# Side-chain replacements in a minibinder for a STAS/SEC14 protein

The target was a STAS/SEC14 domain-containing protein from Pseudanabaena.

Target sequence: MLKVLTDLPDRVLAVSAVGKITADDYEKVLIPMVEEKLIKYDKVSILYHIGDEFSEFSMMALWDDTKFGLAHLPQWDKIAVVTNVDWLRGMIWAFKWVIPSKFKLFPNTDLELAKQWISSDRDDA

Starting binder sequence: SKAWLKNLSEKELRKVYKLAAKFAKYIMNGGEDEFDFDDDEEETEQMRKLKSGAAFIFHLLYL

Predicted complex (target, then binder):
Amino acid sequence: MLKVLTDLPDRVLAVSAVGKITADDYEKVLIPMVEEKLIKYDKVSILYHIGDEFSEFSMMALWDDTKFGLAHLPQWDKIAVVTNVDWLRGMIWAFKWVIPSKFKLFPNTDLELAKQWISSDRDDA
Amino acid sequence: SKAWLKNLSEKELRKVYKLAAKFAKYIMNGGEDEFDFDDDEEETEQMRKLKSGAAFIFHLLYL
Repeated sequence: MLKVLTDLPDRVLAVSAVGKITADDYEKVLIPMVEEKLIKYDKVSILYHIGDEFSEFSMMALWDDTKFGLAHLPQWDKIAVVTNVDWLRGMIWAFKWVIPSKFKLFPNTDLELAKQWISSDRDDA
Repeated sequence: SKAWLKNLSEKELRKVYKLAAKFAKYIMNGGEDEFDFDDDEEETEQMRKLKSGAAFIFHLLYL
């Protein structure tokens, strides 16, 4: 399940992972919210909080959704991931050479710093 | 950070970088070809985490 975080600019989509994350969470929460924001804004940013309430991804459902083409989705302005999950941080590190420069990875203790960074106009790494 | 990666077997680590390379090719081709993360590899807990992580990173970047 994805909980929407508040206290962020409207152009920022901020969510917290709770328990199991499914394809329904992407299709019924994330995608509609991104589409609504893109009506109002040229660029949107995203913050993922994958903290202590997170348990797992539904792997097969996420694989099915990876068929979306780049032409269907806007380029994010900025991306923040806030997590202490070791295997996820390791995967992000292994993929960092393909991640755009507007990406930052934060530990859970830096959630407020992540909120400040994702809300600013600066593109600093 | 990369502590989890250092504990992987050589086979597992090669799979991580093969997935990253496949993903980079998909991005470089502008998403024209269908990207298939599914394969016939064994379904160990570590392999499930590798596939789950790759799918998350894809959706993170291009959702």

Every structure and outcome described here came from computation, with no affinity measured in the laboratory.

## The binder's loop and third helix

The first variant carried F37I, in a binder loop where Phe37 rested against the target's Trp63. Computed binding went up. Ile37 kept that contact and also reached the target's Met60, although binder Leu5 lost touch with target Trp93. A compact, branched hydrocarbon may have fitted this nonpolar patch better than a flat ring. The variant became the parent, the best design so far and the basis for the next replacement.

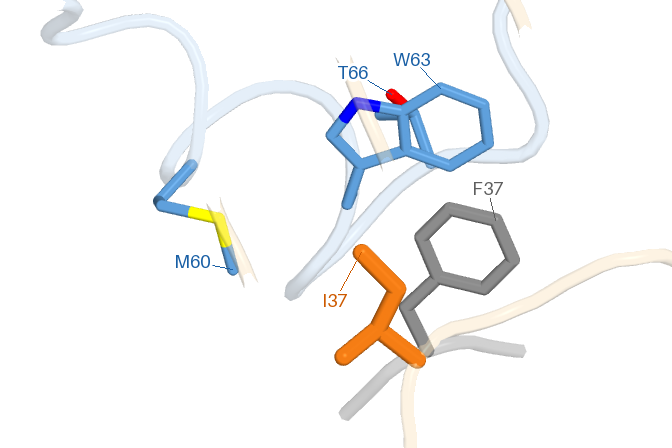
F37I beside the target's Met60, Trp63 and Thr66, with the old side chain in gray, the new one in orange and target residues in blue. Here and below, any dashes link polar atoms that lie close in one sampled model; the text counts only contacts that most of the models share.

A54E altered the binder's third helix, where Ala54 only grazed the target's Met91 and Phe95. Computed binding fell sharply, and the parent was kept. No reliable complex emerged, so the new contacts were unknown. Glutamate probably brought too much bulk and charge to a greasy surface, where it would have to shed water without a compensating partner.

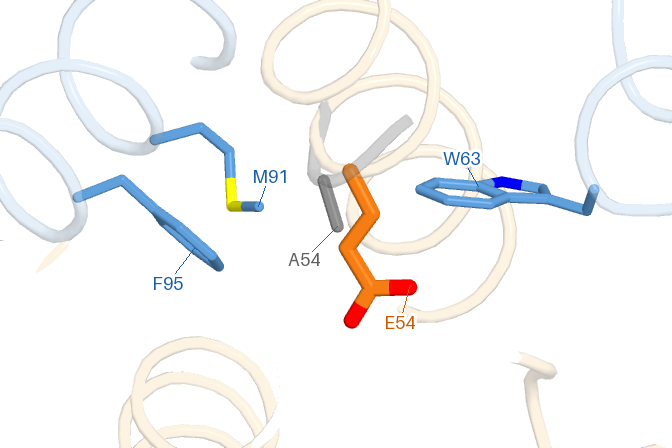
A54E with the target's Trp63, Met91 and Phe95.

In the same helix, K49M replaced a lysine that lay against the target's Trp87. This variant was predicted to bind far more weakly and was dropped. It could not be placed on the target with confidence. Methionine preserves much of lysine's flexible chain but lacks its positive tip, so the charge may have mattered, perhaps through attraction to the aromatic ring.

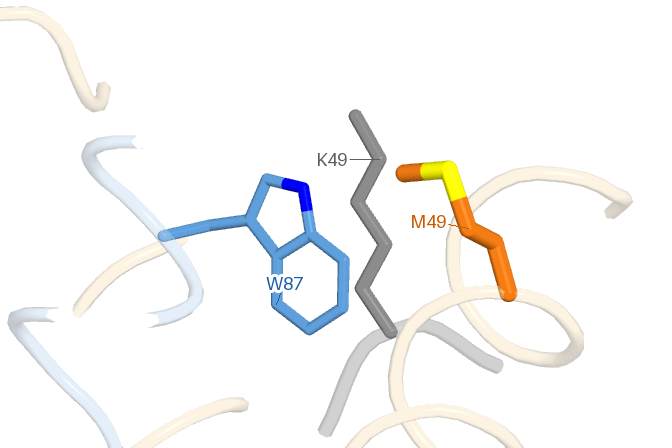
K49M next to the target's Trp87.

## The first and third helices

L5N changed the binder's first helix, where Leu5 sat on the target's helical residues Gly90 and Ala94. Computed binding dropped steeply, leaving the parent in place. The variant had no dependable binding geometry. Glycine and alanine leave a shallow, nonpolar spot on a helix, which leucine likely covered better than a polar amide could.

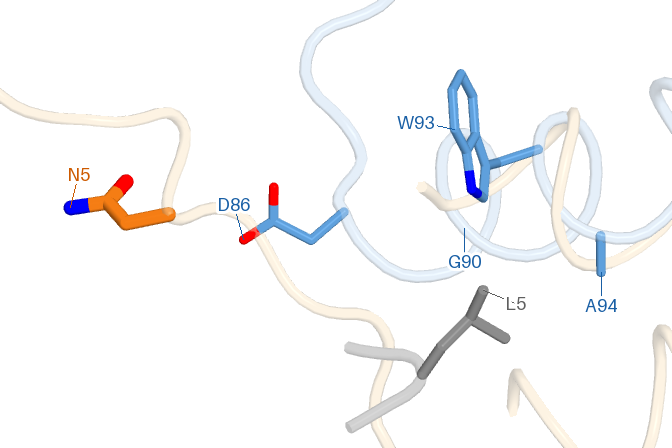
L5N overlaid on the parent's pose, with the target's Asp86, Gly90, Trp93 and Ala94.

F56V returned to the third helix. The binder's Phe56 nestled among the target's Tyr48 and Val81, both on strands, along with Phe57 and Leu88. The prediction was for much weaker binding, and the variant was set aside. Its position on the target was uncertain. Valine is hydrophobic too, but it was probably too short to fill the pocket that the ring had occupied.

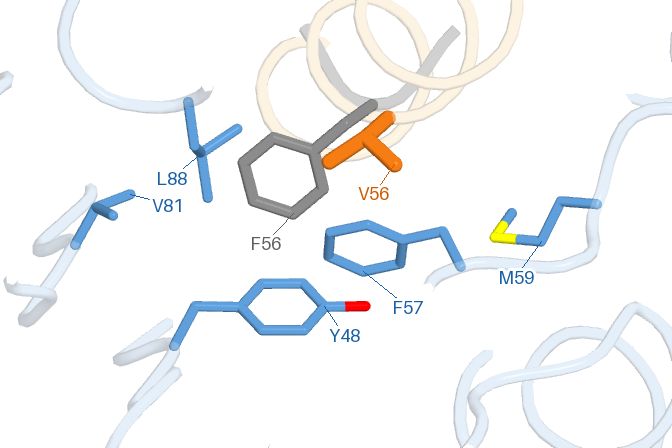
F56V among the target's Tyr48, Phe57, Met59, Val81 and Leu88.

With L5Y, an aromatic ring took the place of the binder leucine that touched the target's Gly90 and Ala94. Computed binding went down by a wide margin, so Leu5 stayed. The modelling did not settle on a convincing complex. Together with the asparagine result, this suggested that the spot needed a particular shape as well as nonpolar surface, and that tyrosine was too long or rigid.

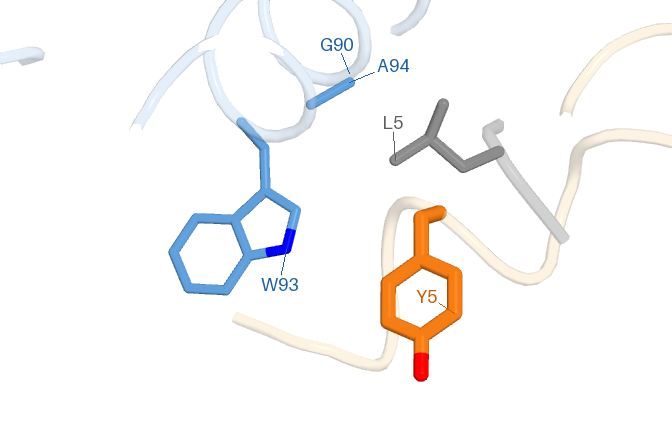
L5Y overlaid on the parent's pose, with the target's Gly90, Trp93 and Ala94.

F58Y added a hydroxyl to the binder's Phe58, a third-helix residue in contact with the target's Trp63. The variant was predicted to bind much more weakly and was not retained. No trustworthy arrangement was found. The hydroxyl may have crowded its neighbours or been buried without a hydrogen-bond partner, either of which can make a seemingly conservative replacement costly.

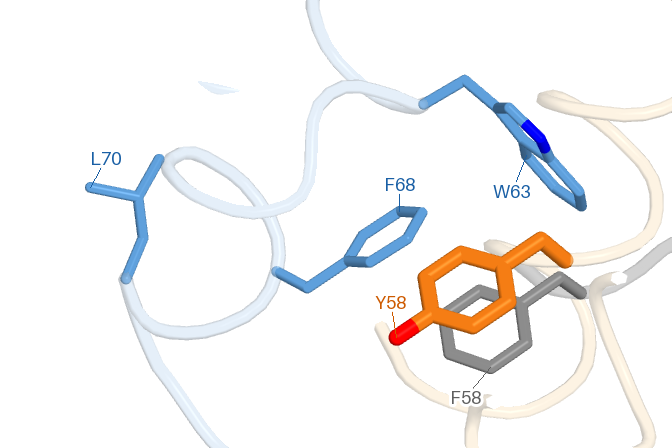
F58Y with the target's Trp63, Phe68 and Leu70.

## The second helix

F23M replaced a binder ring that leaned on the target's Phe95 and Val98. Computed binding rose, and this variant became the parent. Met23 touched Phe95 but, in this model, no longer Val98. Elsewhere, binder Trp4 gained contact with target Gly90, binder Leu5 with target Trp93, and binder Ala54 with target Phe95. Flexible methionine may have let the surrounding helices settle more comfortably against the target.

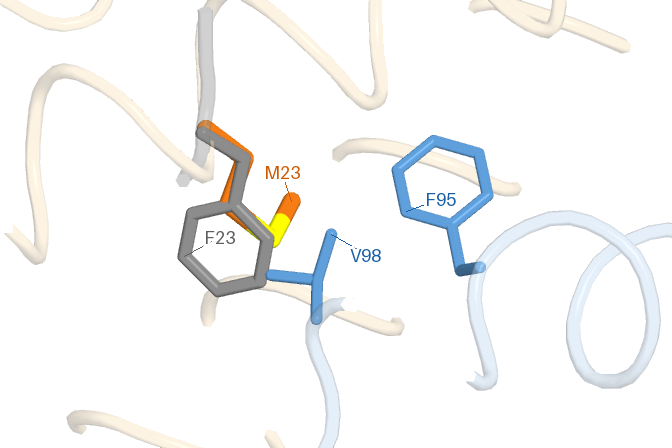
F23M beside the target's Phe95 and Val98.

Nearby, A21E put an acidic side chain where the binder's Ala21 just brushed the target's Trp97. Tighter binding was predicted, and the replacement was carried forward. Glu21 itself still hardly met Trp97. Farther away, binder Asp36 formed a hydrogen bond to target Trp63 and binder Leu63 reached target Val34, while the binder's Trp4, Ala54 and Ala55 lost contact with the target's Gly90, Phe95 and Trp63, respectively. The local contacts did not explain the gain, though a position at the rim plausibly let the charge stay in water.

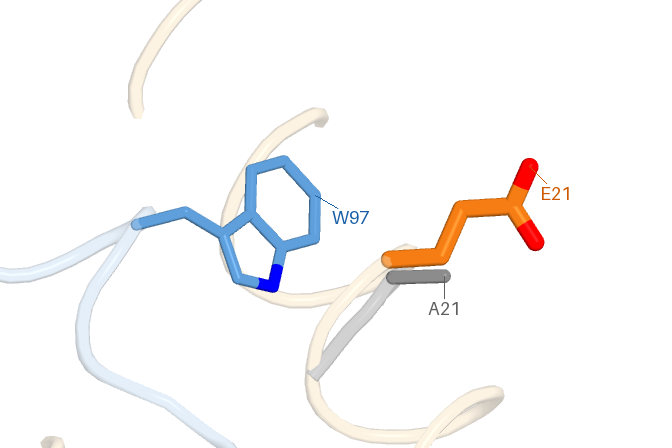
A21E near the target's Trp97.

## Around the target's Trp87 and Trp93

L5Q was made where the binder's Leu5 now touched the target's Gly90, Trp93 and Ala94. Computed binding went down heavily, and the parent stood. The complex could not be modelled reliably. Glutamine reaches farther than asparagine and suits helices better, yet it fared poorly too, which pointed to the amide being a bad match for this nonpolar spot.

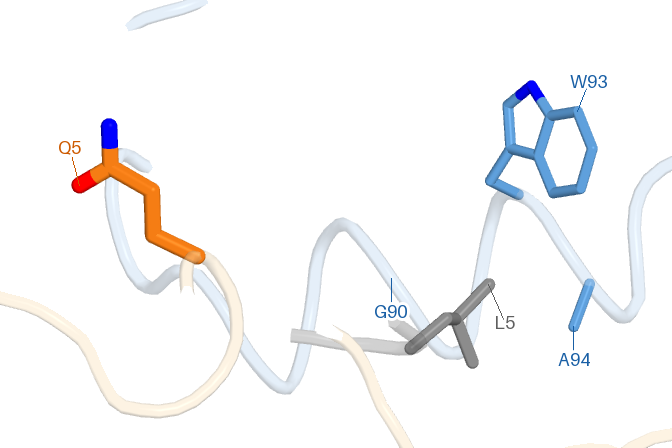
L5Q overlaid on the parent's pose, with the target's Gly90, Trp93 and Ala94.

K49W put a large aromatic group in place of the binder lysine lying on the target's Trp87. Predicted binding was far weaker, so Lys49 remained. Trp49 touched both Trp87 and Met91 of the target, but binder Trp4 lost its own contact with Met91, and the hydrogen bond from binder Asp36 to target Trp63 disappeared. The new ring may have competed with Trp4 for space. Like methionine, it also removed the positive charge, a possible common cause of the two losses.

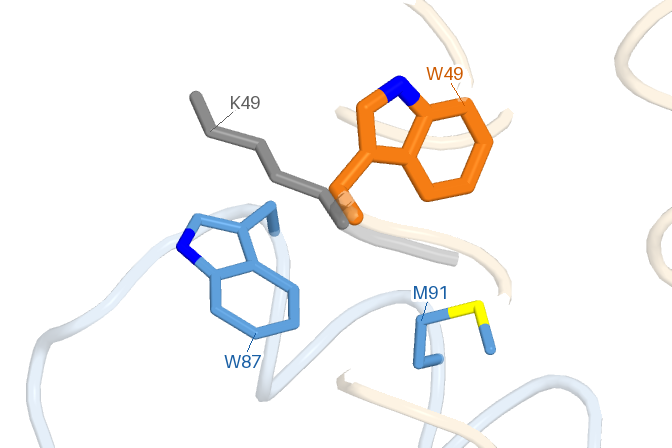
K49W with the target's Trp87 and Met91.

## The binder's tail

Y62F removed the hydroxyl from the binder's Tyr62, which sat just beyond the third helix against the target's His72. This variant was predicted to bind more tightly and took over as the parent. Phe62 rested on the target's loop residue Leu73 instead. Binder Ser52 gained contact with target Trp87 and binder His59 with target Trp63, while binder Asp36 lost its hydrogen bond. Without its polar tip, the ring probably found a better partner in leucine.

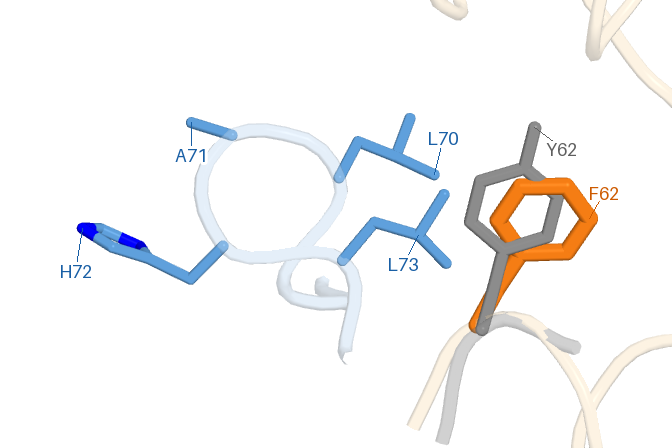
Y62F alongside the target's Leu70, Ala71, His72 and Leu73.

## Around the target's Phe95 and Trp63

L19K introduced a charge into the binder's second helix, where Leu19 made only glancing contact with the target's Phe95. Computed binding declined steeply, and the variant was discarded. It yielded no credible complex. So light a contact did not account for the loss; leucine may have supported the binder's own fold, or lysine may have been unwelcome near the hydrophobic interface.

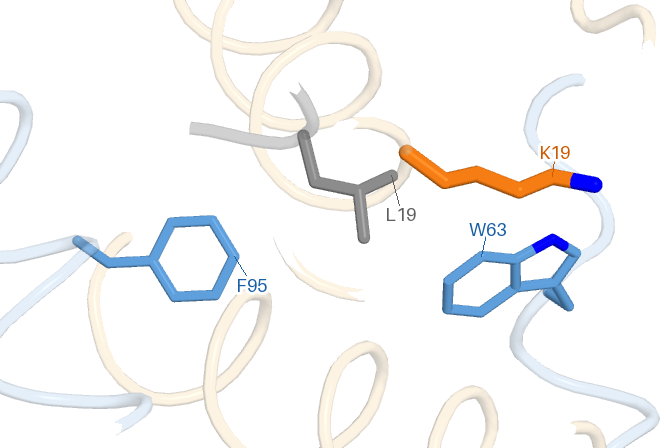
L19K with the target's Trp63 and Phe95.

I37G stripped the side chain from the binder loop residue that lay on the target's Trp63. Much weaker binding was predicted, and Ile37 was kept. The variant's placement was unresolved. Phenylalanine and isoleucine had both offered nonpolar surface to the tryptophan, whereas glycine likely left it uncovered and made the loop floppier.

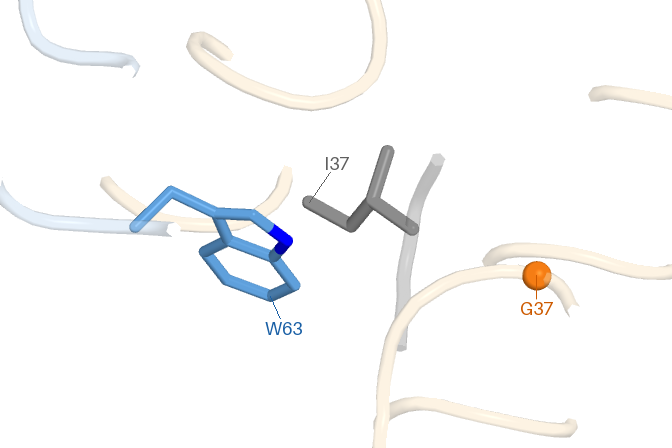
I37G overlaid on the parent's pose, next to the target's Trp63.

M23I revisited the binder's Met23, which in the current parent touched the target's Phe95 and Val98. Computed binding went down a long way, and the parent was unchanged. Ile23 held on to Phe95 but not Val98, and binder Ala54 gained contact with Phe95. Meanwhile, the binder's Leu50, Ser52 and His59 lost their respective contacts with the target's Met91, Trp87 and Trp63. Unlike methionine and phenylalanine, isoleucine branches right next to the backbone, which may have disturbed how the helices packed.

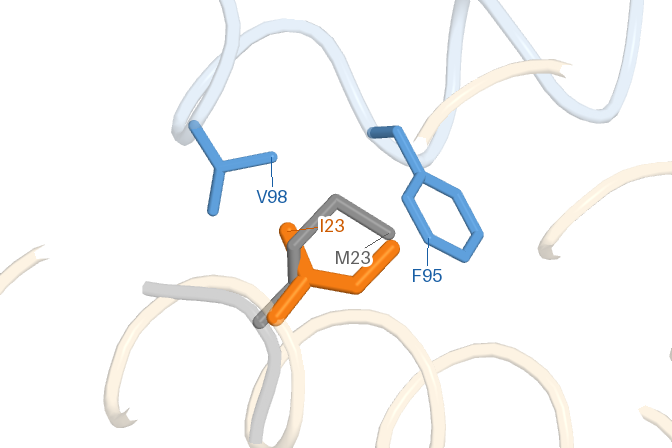
M23I beside the target's Phe95 and Val98.

## The binder's N-terminal end

L5S shortened the binder's Leu5, which in this parent lay against the target's Gly90 and Trp93. The variant was predicted to bind far more weakly and was left behind. No well-defined complex was obtained. Small, polar serine presumably could not cover the patch, in keeping with a need for a medium-sized hydrocarbon that asparagine, glutamine and tyrosine had also left unmet.

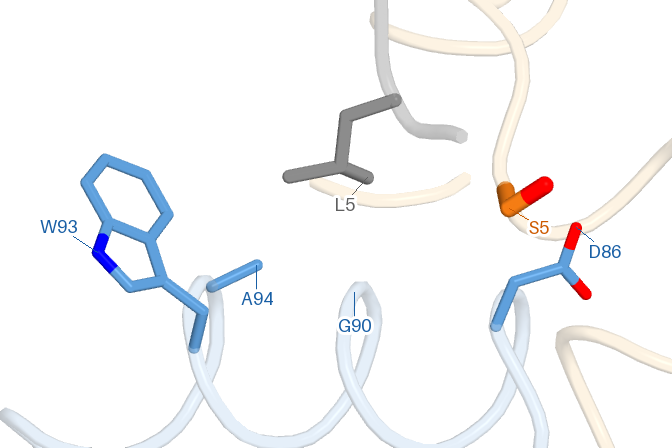
L5S overlaid on the parent's pose, with the target's Asp86, Gly90, Trp93 and Ala94.

K2Q removed the charge from the binder's Lys2, a first-helix residue resting on the target's Trp93. Computed binding was essentially unchanged, and the parent was retained. Gln2 made the same contact. A long side chain lying along the ring seemed to suffice here, with or without a positive tip.

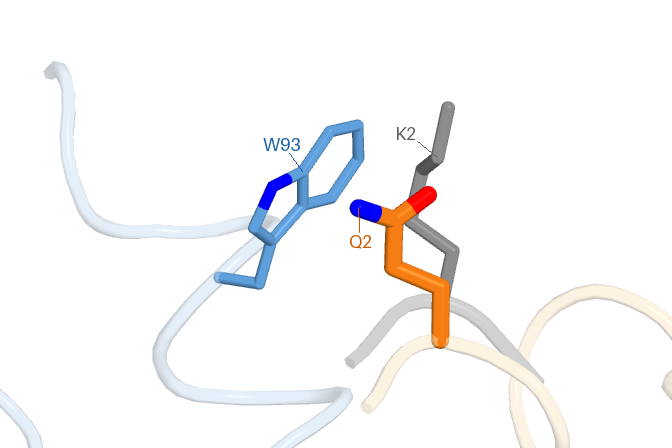
K2Q next to the target's Trp93.

## What the target asks of a binder

The best design combined F37I, F23M, A21E and Y62F. It was predicted to bind far more tightly than the starting design, with a confidently modelled interface.

Final binder sequence: SKAWLKNLSEKELRKVYKLAEKMAKYIMNGGEDEFDIDDDEEETEQMRKLKSGAAFIFHLLFL

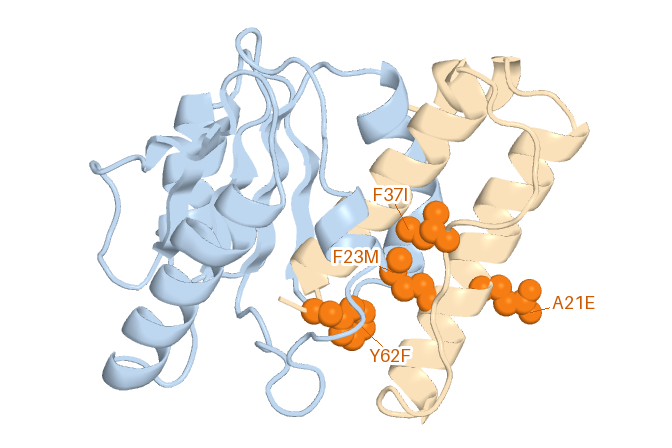
The whole final complex, with the target in pale blue, the binder in pale orange and side chains that differ from the start as orange spheres.

The predictions favored a largely hydrophobic interface centred on the binder's third helix. Position 56 called for a large ring in the pocket around the target's Tyr48, Phe57, Val81 and Leu88. At positions 58 and 62, facing the target's Trp63 and Leu73 respectively, phenylalanine was preferred to tyrosine. The binder's Ile57, His59, Leu60, Leu61 and Leu63 also carried the modelled interface, including a hydrogen bond from Leu60 to target Trp76 involving the backbone, but these positions were never varied.

Around that centre, computed binding was best with leucine at binder position 5 against the target's Gly90 and Trp93, flexible methionine at 23 against Phe95 and Val98, isoleucine at 37 against Trp63, and lysine at 49 against Trp87. Glutamate was favored at the peripheral position 21, and position 2 accepted lysine or glutamine.

The predictions argued against polar or bulky aromatic residues at binder position 5, shrinking 56, glycine at 37, branching near the backbone at 23, and hydrophobic substitutes for Lys49. They also disfavored lysine at 19 and glutamate at 54, where even a lightly touching residue was no safe place for a new charge.